# Mutating a minibinder against a Lachnospiraceae HEPN protein

We begin with an 85-residue minibinder that rests its second and fourth helices against a HEPN domain-containing protein from Lachnospiraceae. The structures and binding effects here are all calculated, and only experiments could confirm them.

Our starting binder: SMSLKDYEKLSIQDLIDAFLAKGNALLDAKPDEYDAKAKQVRKLVRVMKKRLNSGEMDSLPKAFKNYFRETIKFLKELLGMSEDE

Our target: MQRIDPERKNHIQEGFILVQPTLLAIAKADLITAERLVDSDNKYIKHQAAYMTQQSIEKTLKYLIDLKTGSQPWGHDLEKLIRLAKSSGILIPETIDKHKTLYSSWEAVTRYYPQAIIRRDMIQKAITATKDWHYRLKNEGIK

The predicted pose of the binder on its target:
Amino acid sequence: MQRIDPERKNHIQEGFILVQPTLLAIAKADLITAERLVDSDNKYIKHQAAYMTQQSIEKTLKYLIDLKTGSQPWGHDLEKLIRLAKSSGILIPETIDKHKTLYSSWEAVTRYYPQAIIRRDMIQKAITATKDWHYRLKNEGIK
Amino acid sequence: SMSLKDYEKLSIQDLIDAFLAKGNALLDAKPDEYDAKAKQVRKLVRVMKKRLNSGEMDSLPKAFKNYFRETIKFLKELLGMSEDE
């Protein structure tokens, strides 16, 4: 802890160098947005929380696949992205893998079915799983 | 209220609209409204499941069909319906 100030100053400079916009950084921002919207009494705002959660998962997958393969995949289908991620050696959280079909559907249904039935508890479960995933990635040095 | 046969005659879009409207109404039902609304949703779940399984909805994007399957599963669980219903 001695010389912490020089190391902290160097860390700040290193932080400026490492602070590059990445798809994962955007995915984390999408998730924070979902967290702020999920408890809304307004049904359409709650639907945006579901949409933003799907976007966070999608961007997280695309980022990790790009890191592993050098190529960023296309599309919104989480089932296809998860299959590609697994074939690339990427671990997928159990909750996201179990509910991938439902979470994948939120991209489309939130835009085209204003009367869609989307449960707050299912959105919160997805948010929690994705937030946990982002923490694990951070602990593994993936930023 | 509508019979099972009445729901079976709806266009795909009218069926979807009824399914979502009645499903939301059930979720918002007061205790004295619940049984009547549950009866209608049970009919709609059966018709929706039948049309999805028959392929009549295969023109819809995959994401929409998957959403309806998951929503049917949820409503069946809520209503105490068997897997065969």

Helix 2 lies along a target loop containing Tyr113, Gln115 and Ile117. Helix 4 reaches that same loop and the target's nearby Leu102, Val109 and Arg119, while the binder's Lys62 forms a salt bridge with target Asp77. We compare each mutant with the parent sequence, our leading design at that moment.

## Leucine 27 to valine, phenylalanine 74 to lysine

With valine at 27 and lysine at 74, predicted binding is essentially unchanged. Val27, in helix 2, settles against target Arg119. Lys74, in helix 4, trades the ring's contact with that arginine for hydrogen bonds to its backbone and to target His99. The Lys62 salt bridge disappears, so gains and losses may cancel.

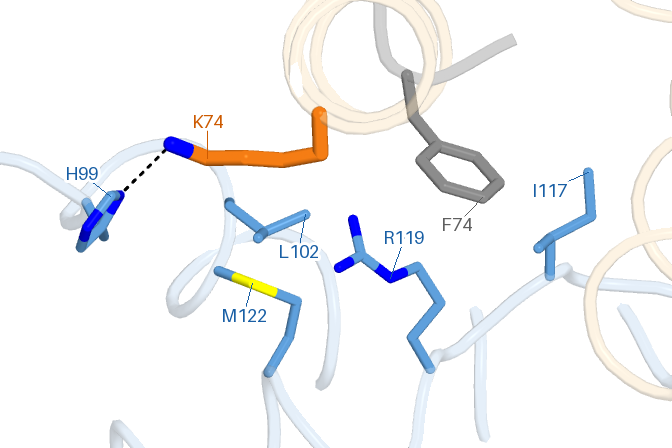
Phenylalanine 74 to lysine near target His99 and Arg119, with the old side chain gray, the new one orange and target residues blue. Dashes in these pictures mark polar contacts in a single prediction; the text counts only contacts that most of the models share.

## Tyrosine 67 to serine

Serine at 67 is predicted to bind about as tightly as the parent sequence. In the target, the tyrosine touches Val109 and Ala116 and hydrogen-bonds to the Ile117 backbone; serine keeps only Val109. New contacts from binder Asn24 and Leu27 may compensate.

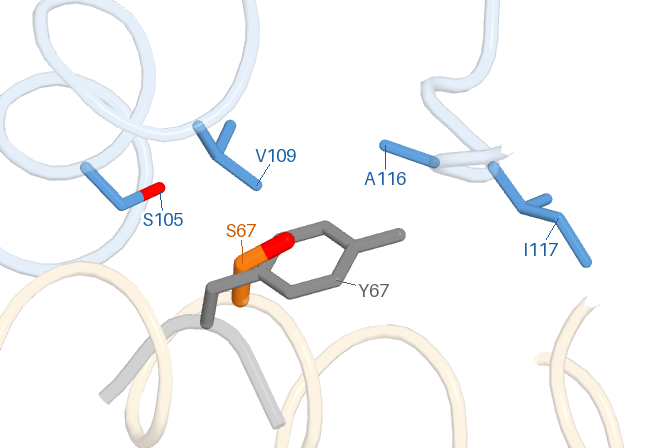
Tyrosine 67 to serine, with target Val109, Ala116 and Ile117.

## Phenylalanine 68 to tyrosine

The Tyr68 mutant is predicted to bind far more weakly. The original ring, in helix 4, leans on target Tyr113, and the mutant finds no dependable placement. Perhaps there is no room or partner for the added hydroxyl.

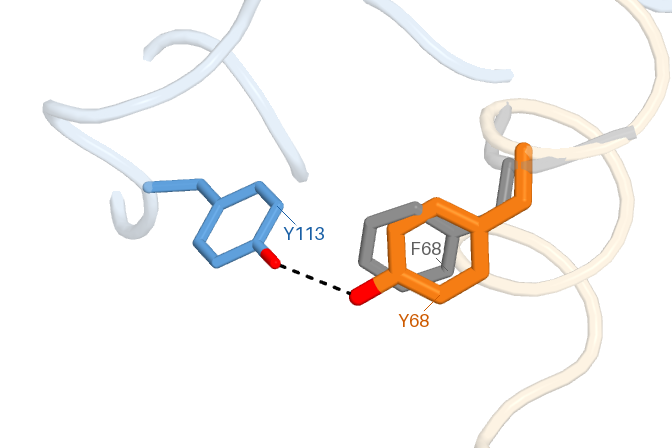
Phenylalanine 68 to tyrosine beside target Tyr113.

## Phenylalanine 64 to valine, tyrosine 67 to valine

Valines at both 64 and 67 give a mutant predicted to bind more weakly. Phe64 spans target Ala108, Val109, Tyr112 and Tyr113, but valine reaches only Tyr113, and Val67 retains only target Val109. Together they probably leave this hydrophobic surface poorly covered.

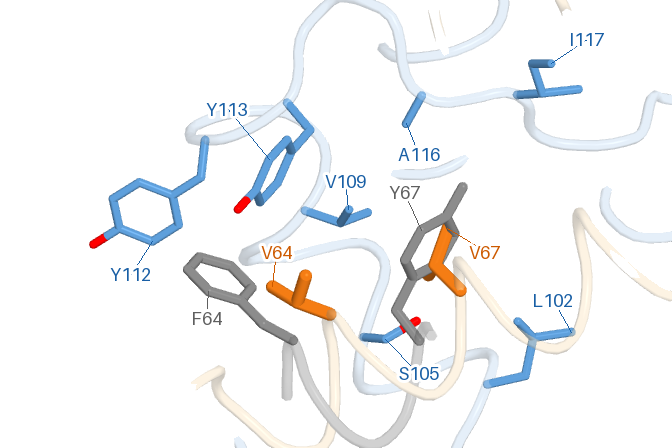
Valines at 64 and 67, with target Val109, Tyr112 and Tyr113.

## Glycine 23 to aspartate

Aspartate at 23, in helix 2, weakens predicted binding. Where glycine just grazes target Ile117, aspartate makes a salt bridge with target Arg119. But binder Asn24 loses its hydrogen bond to the target's Gln115 backbone, and binder Thr71 leaves Ile117, suggesting a disturbed fit.

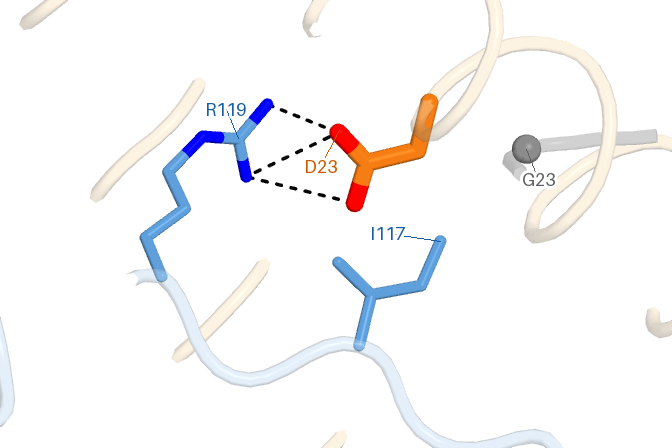
Glycine 23 to aspartate near target Ile117 and Arg119.

## Leucine 27 to aspartate, glutamate 70 to aspartate

We put aspartates at 27 and 70, and the mutant is predicted to bind more weakly. Asp27 replaces a marginal contact with salt bridges to target Lys46 and Arg119. Asp70, in helix 4, stays on target Leu102 and adds hydrogen bonds there and at Thr101. These bonds may not repay the cost of stripping water from charged groups.

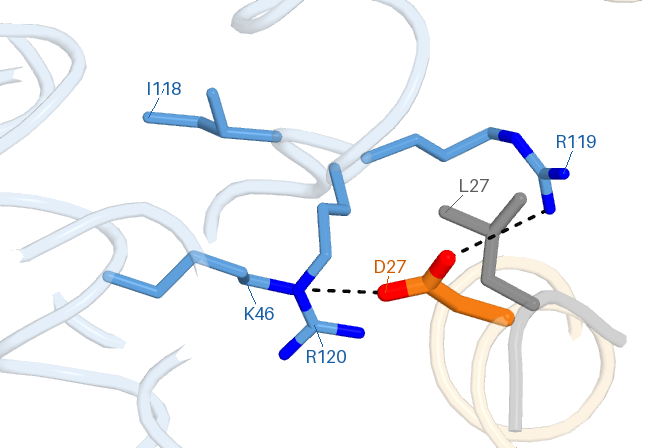
Leucine 27 to aspartate near target Lys46 and Arg119, with the old binder laid onto the new pose.

## Asparagine 66 to leucine, tyrosine 67 to histidine

Leu66 with His67 is also expected to bind more weakly. Leucine touches target Thr101, as asparagine does. Histidine keeps target Val109 and Ala116 but drops the backbone hydrogen bond. Serine gives that bond up harmlessly, so its loss is an incomplete explanation.

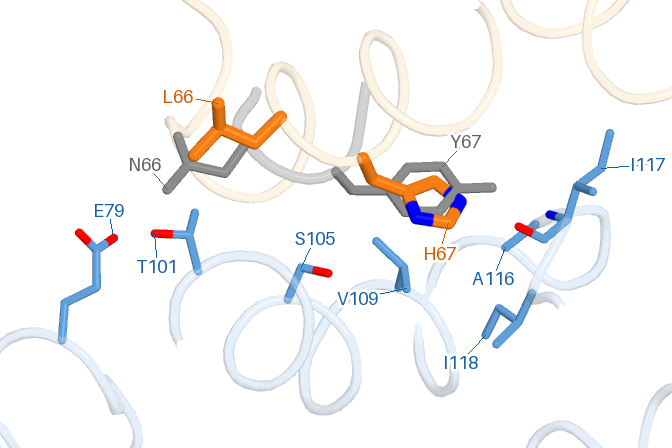
Leucine 66 and histidine 67, with target Thr101, Val109 and Ala116.

## Glutamate 70 to aspartate

Alone, aspartate at 70 leaves predicted binding about level. Either acid touches target Leu102. That points to Asp27, or the combination, as the trouble in the double aspartate mutant.

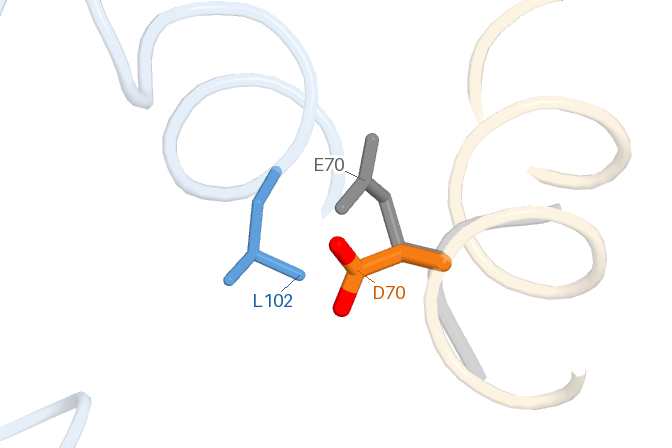
Glutamate 70 to aspartate beside target Leu102.

## Tyrosine 67 to arginine

With arginine at 67, the binder is predicted to bind much more weakly. No reliable pose emerges, but a long, charged side chain plausibly suits the target's nonpolar Val109 and Ala116 badly.

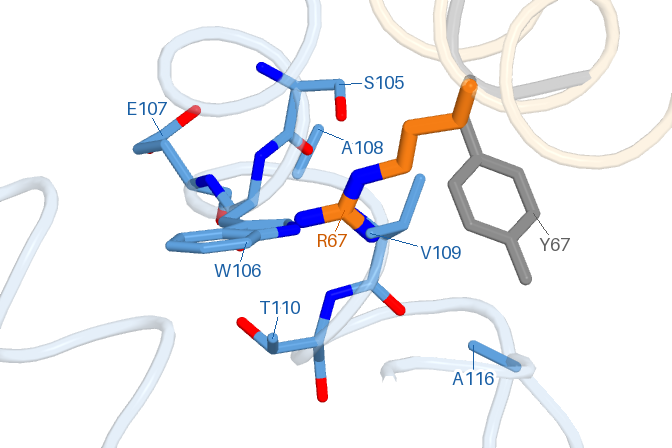
Tyrosine 67 to arginine, laid onto the parent's pose near target Val109 and Ala116.

## Leucine 27 to isoleucine, phenylalanine 64 to tyrosine

Pairing Ile27 with Tyr64 lowers predicted affinity. Isoleucine only brushes target Ile117 and misses Arg119, while tyrosine keeps the phenylalanine's contacts except target Tyr112. The hydroxyl may shift the ring, though either mutation could be responsible.

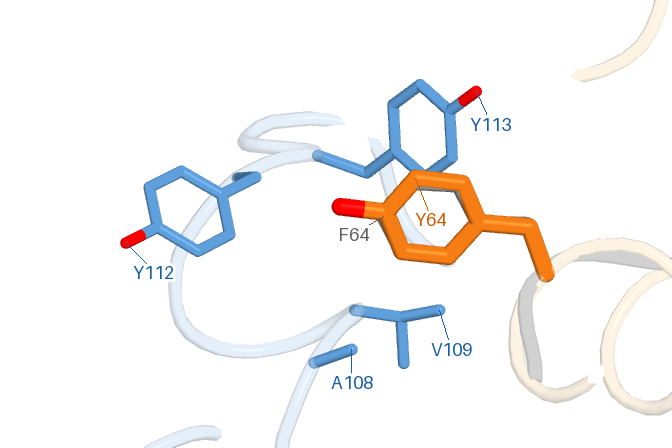
Phenylalanine 64 to tyrosine among target Ala108, Val109, Tyr112 and Tyr113.

## Tyrosine 67 to valine, phenylalanine 74 to isoleucine

Val67 with Ile74 is predicted to bind far more weakly. The rings that meet target Val109 and Arg119 are both gone, and without a trustworthy pose we cannot apportion the damage.

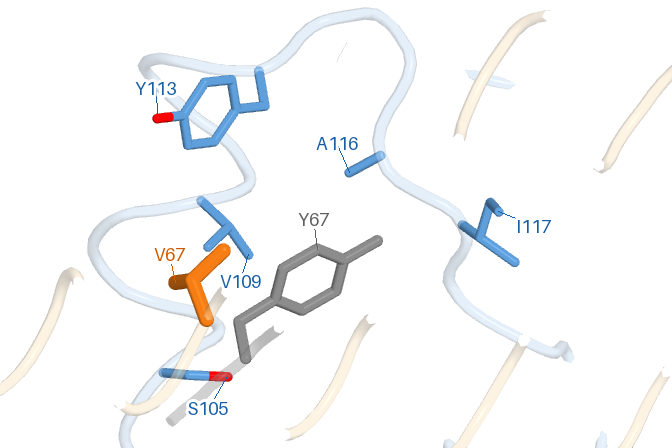
Tyrosine 67 to valine, laid onto the parent's pose near target Val109 and Ile117.

## Phenylalanine 74 to glutamate

The Glu74 mutant is predicted to bind more tightly, and becomes the parent sequence. Glutamate keeps target Arg119 and also reaches Leu102 and Met122. Binder Phe19 gains target Ile117, although the Lys62 salt bridge is lost. A flexible acid plausibly complements the positively charged arginine.

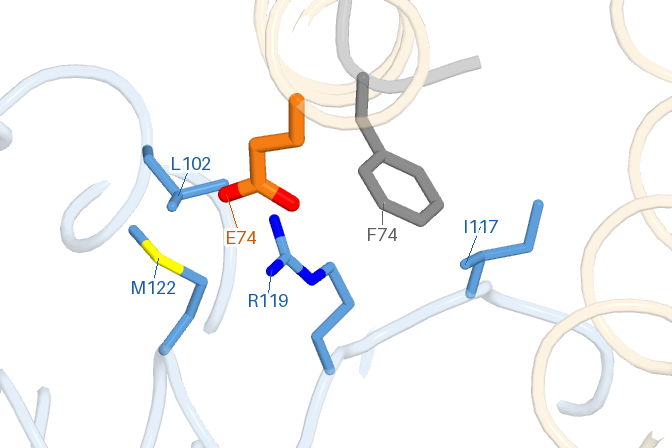
Phenylalanine 74 to glutamate among target Leu102, Arg119 and Met122.

## Glycine 23 to alanine, glutamate 70 to asparagine

Adding Ala23 and Asn70 sharply weakens predicted binding. Alanine, like glycine, hardly meets target Ile117, and asparagine turns a contact with target Thr101 into a hydrogen bond. Binder Phe19 and Leu20 both lose Ile117. As with aspartate, a side chain at 23 may disturb the fit, but the lost charge at 70 could also matter.

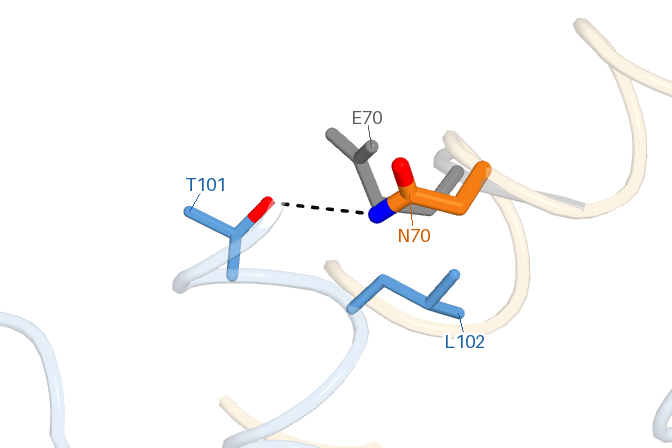
Glutamate 70 to asparagine beside target Thr101 and Leu102.

## Leucine 20 to phenylalanine, asparagine 66 to glycine

With Phe20 and Gly66, the mutant is predicted to bind far more tightly, and we carry both forward. In helix 2, phenylalanine keeps leucine's contacts with target Tyr113, Gln115 and Ile117 and adds Ala116. Glycine nearly withdraws from target Thr101, and the Lys62 salt bridge returns. The larger ring may fill the loop's surface better, though neither mutation is tested alone.

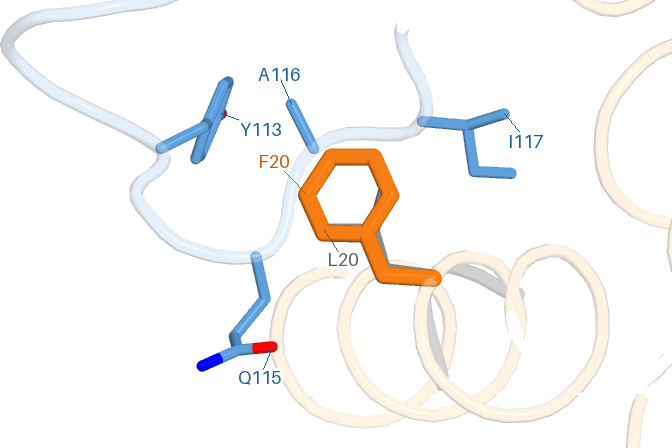
Leucine 20 to phenylalanine against target Tyr113, Gln115, Ala116 and Ile117.

## Leucine 75 to phenylalanine

Phenylalanine at 75, in helix 4, is expected to bind more weakly. It presses on target Ile117, which leucine only skims, but binder Phe19 and Thr71 lose that same residue. The ring seems to crowd out its neighbors.

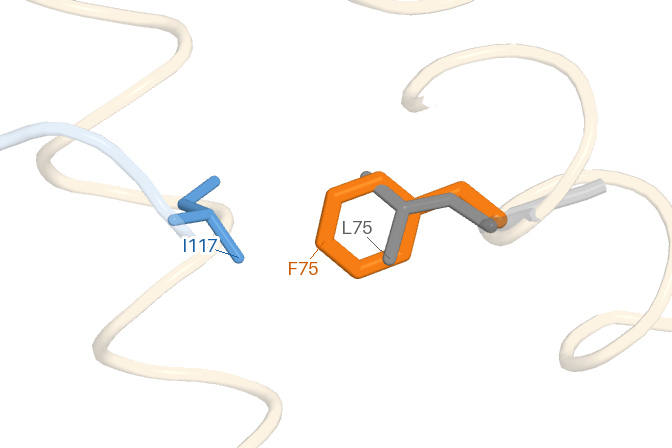
Leucine 75 to phenylalanine beside target Ile117.

## Leucine 27 to valine, phenylalanine 64 to isoleucine

Val27 with Ile64 is predicted to bind more tightly, and both are kept. Valine stays on target Arg119, and isoleucine covers the same hydrophobic patch as phenylalanine. Binder Ile16, Asn24 and Pro61 gain target Tyr113, Ile117 and Tyr112, respectively, so the smaller side chains may let the surfaces settle closer.

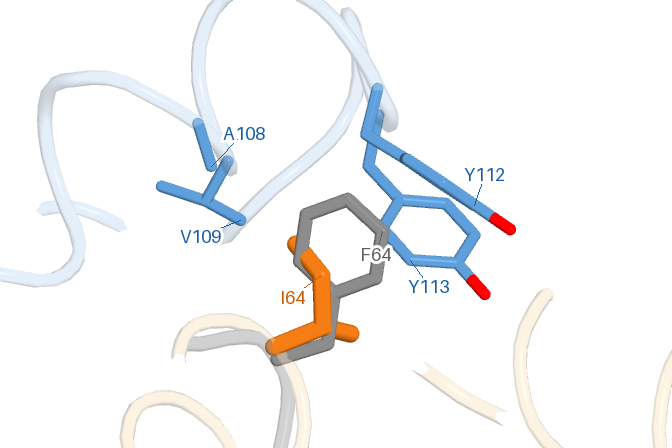
Phenylalanine 64 to isoleucine among target Ala108, Val109, Tyr112 and Tyr113.

## What this target wants

Our best design carries Phe20, Val27, Ile64, Gly66 and Glu74, and is predicted to bind far more tightly than the start.

Its sequence: SMSLKDYEKLSIQDLIDAFFAKGNALVDAKPDEYDAKAKQVRKLVRVMKKRLNSGEMDSLPKAIKGYFRETIKELKELLGMSEDE

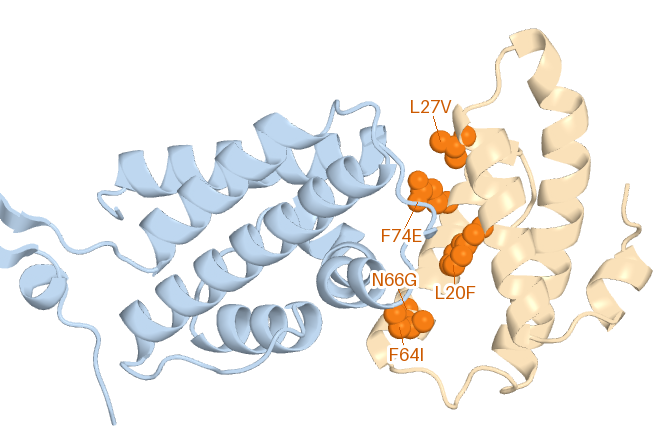
The final complex, with the target pale blue, the binder pale orange and mutated side chains as orange spheres.

The predictions favor nonpolar coverage of the target from Ala108 to Ile117. On the binder, that means phenylalanine at 20 and 68, and isoleucine at 64 alongside valine at 27. Tyrosine stays at 67, although serine is tolerated in the starting design.

Around this core, they favor glutamate at binder position 74, which in the final model forms a salt bridge with target Arg119, and retaining an acid at 70. Binder Asn24 hydrogen-bonds to the target's Gln115 backbone, while binder Asp28 and Lys62 pair with target Lys43 and Asp77.

They disfavor a hydroxyl at binder position 68, arginine at 67, a ring at 75 and probably any replacement of Gly23. Aspartates at 23 and 27 offer a further caution: a new salt bridge does not guarantee tighter predicted binding.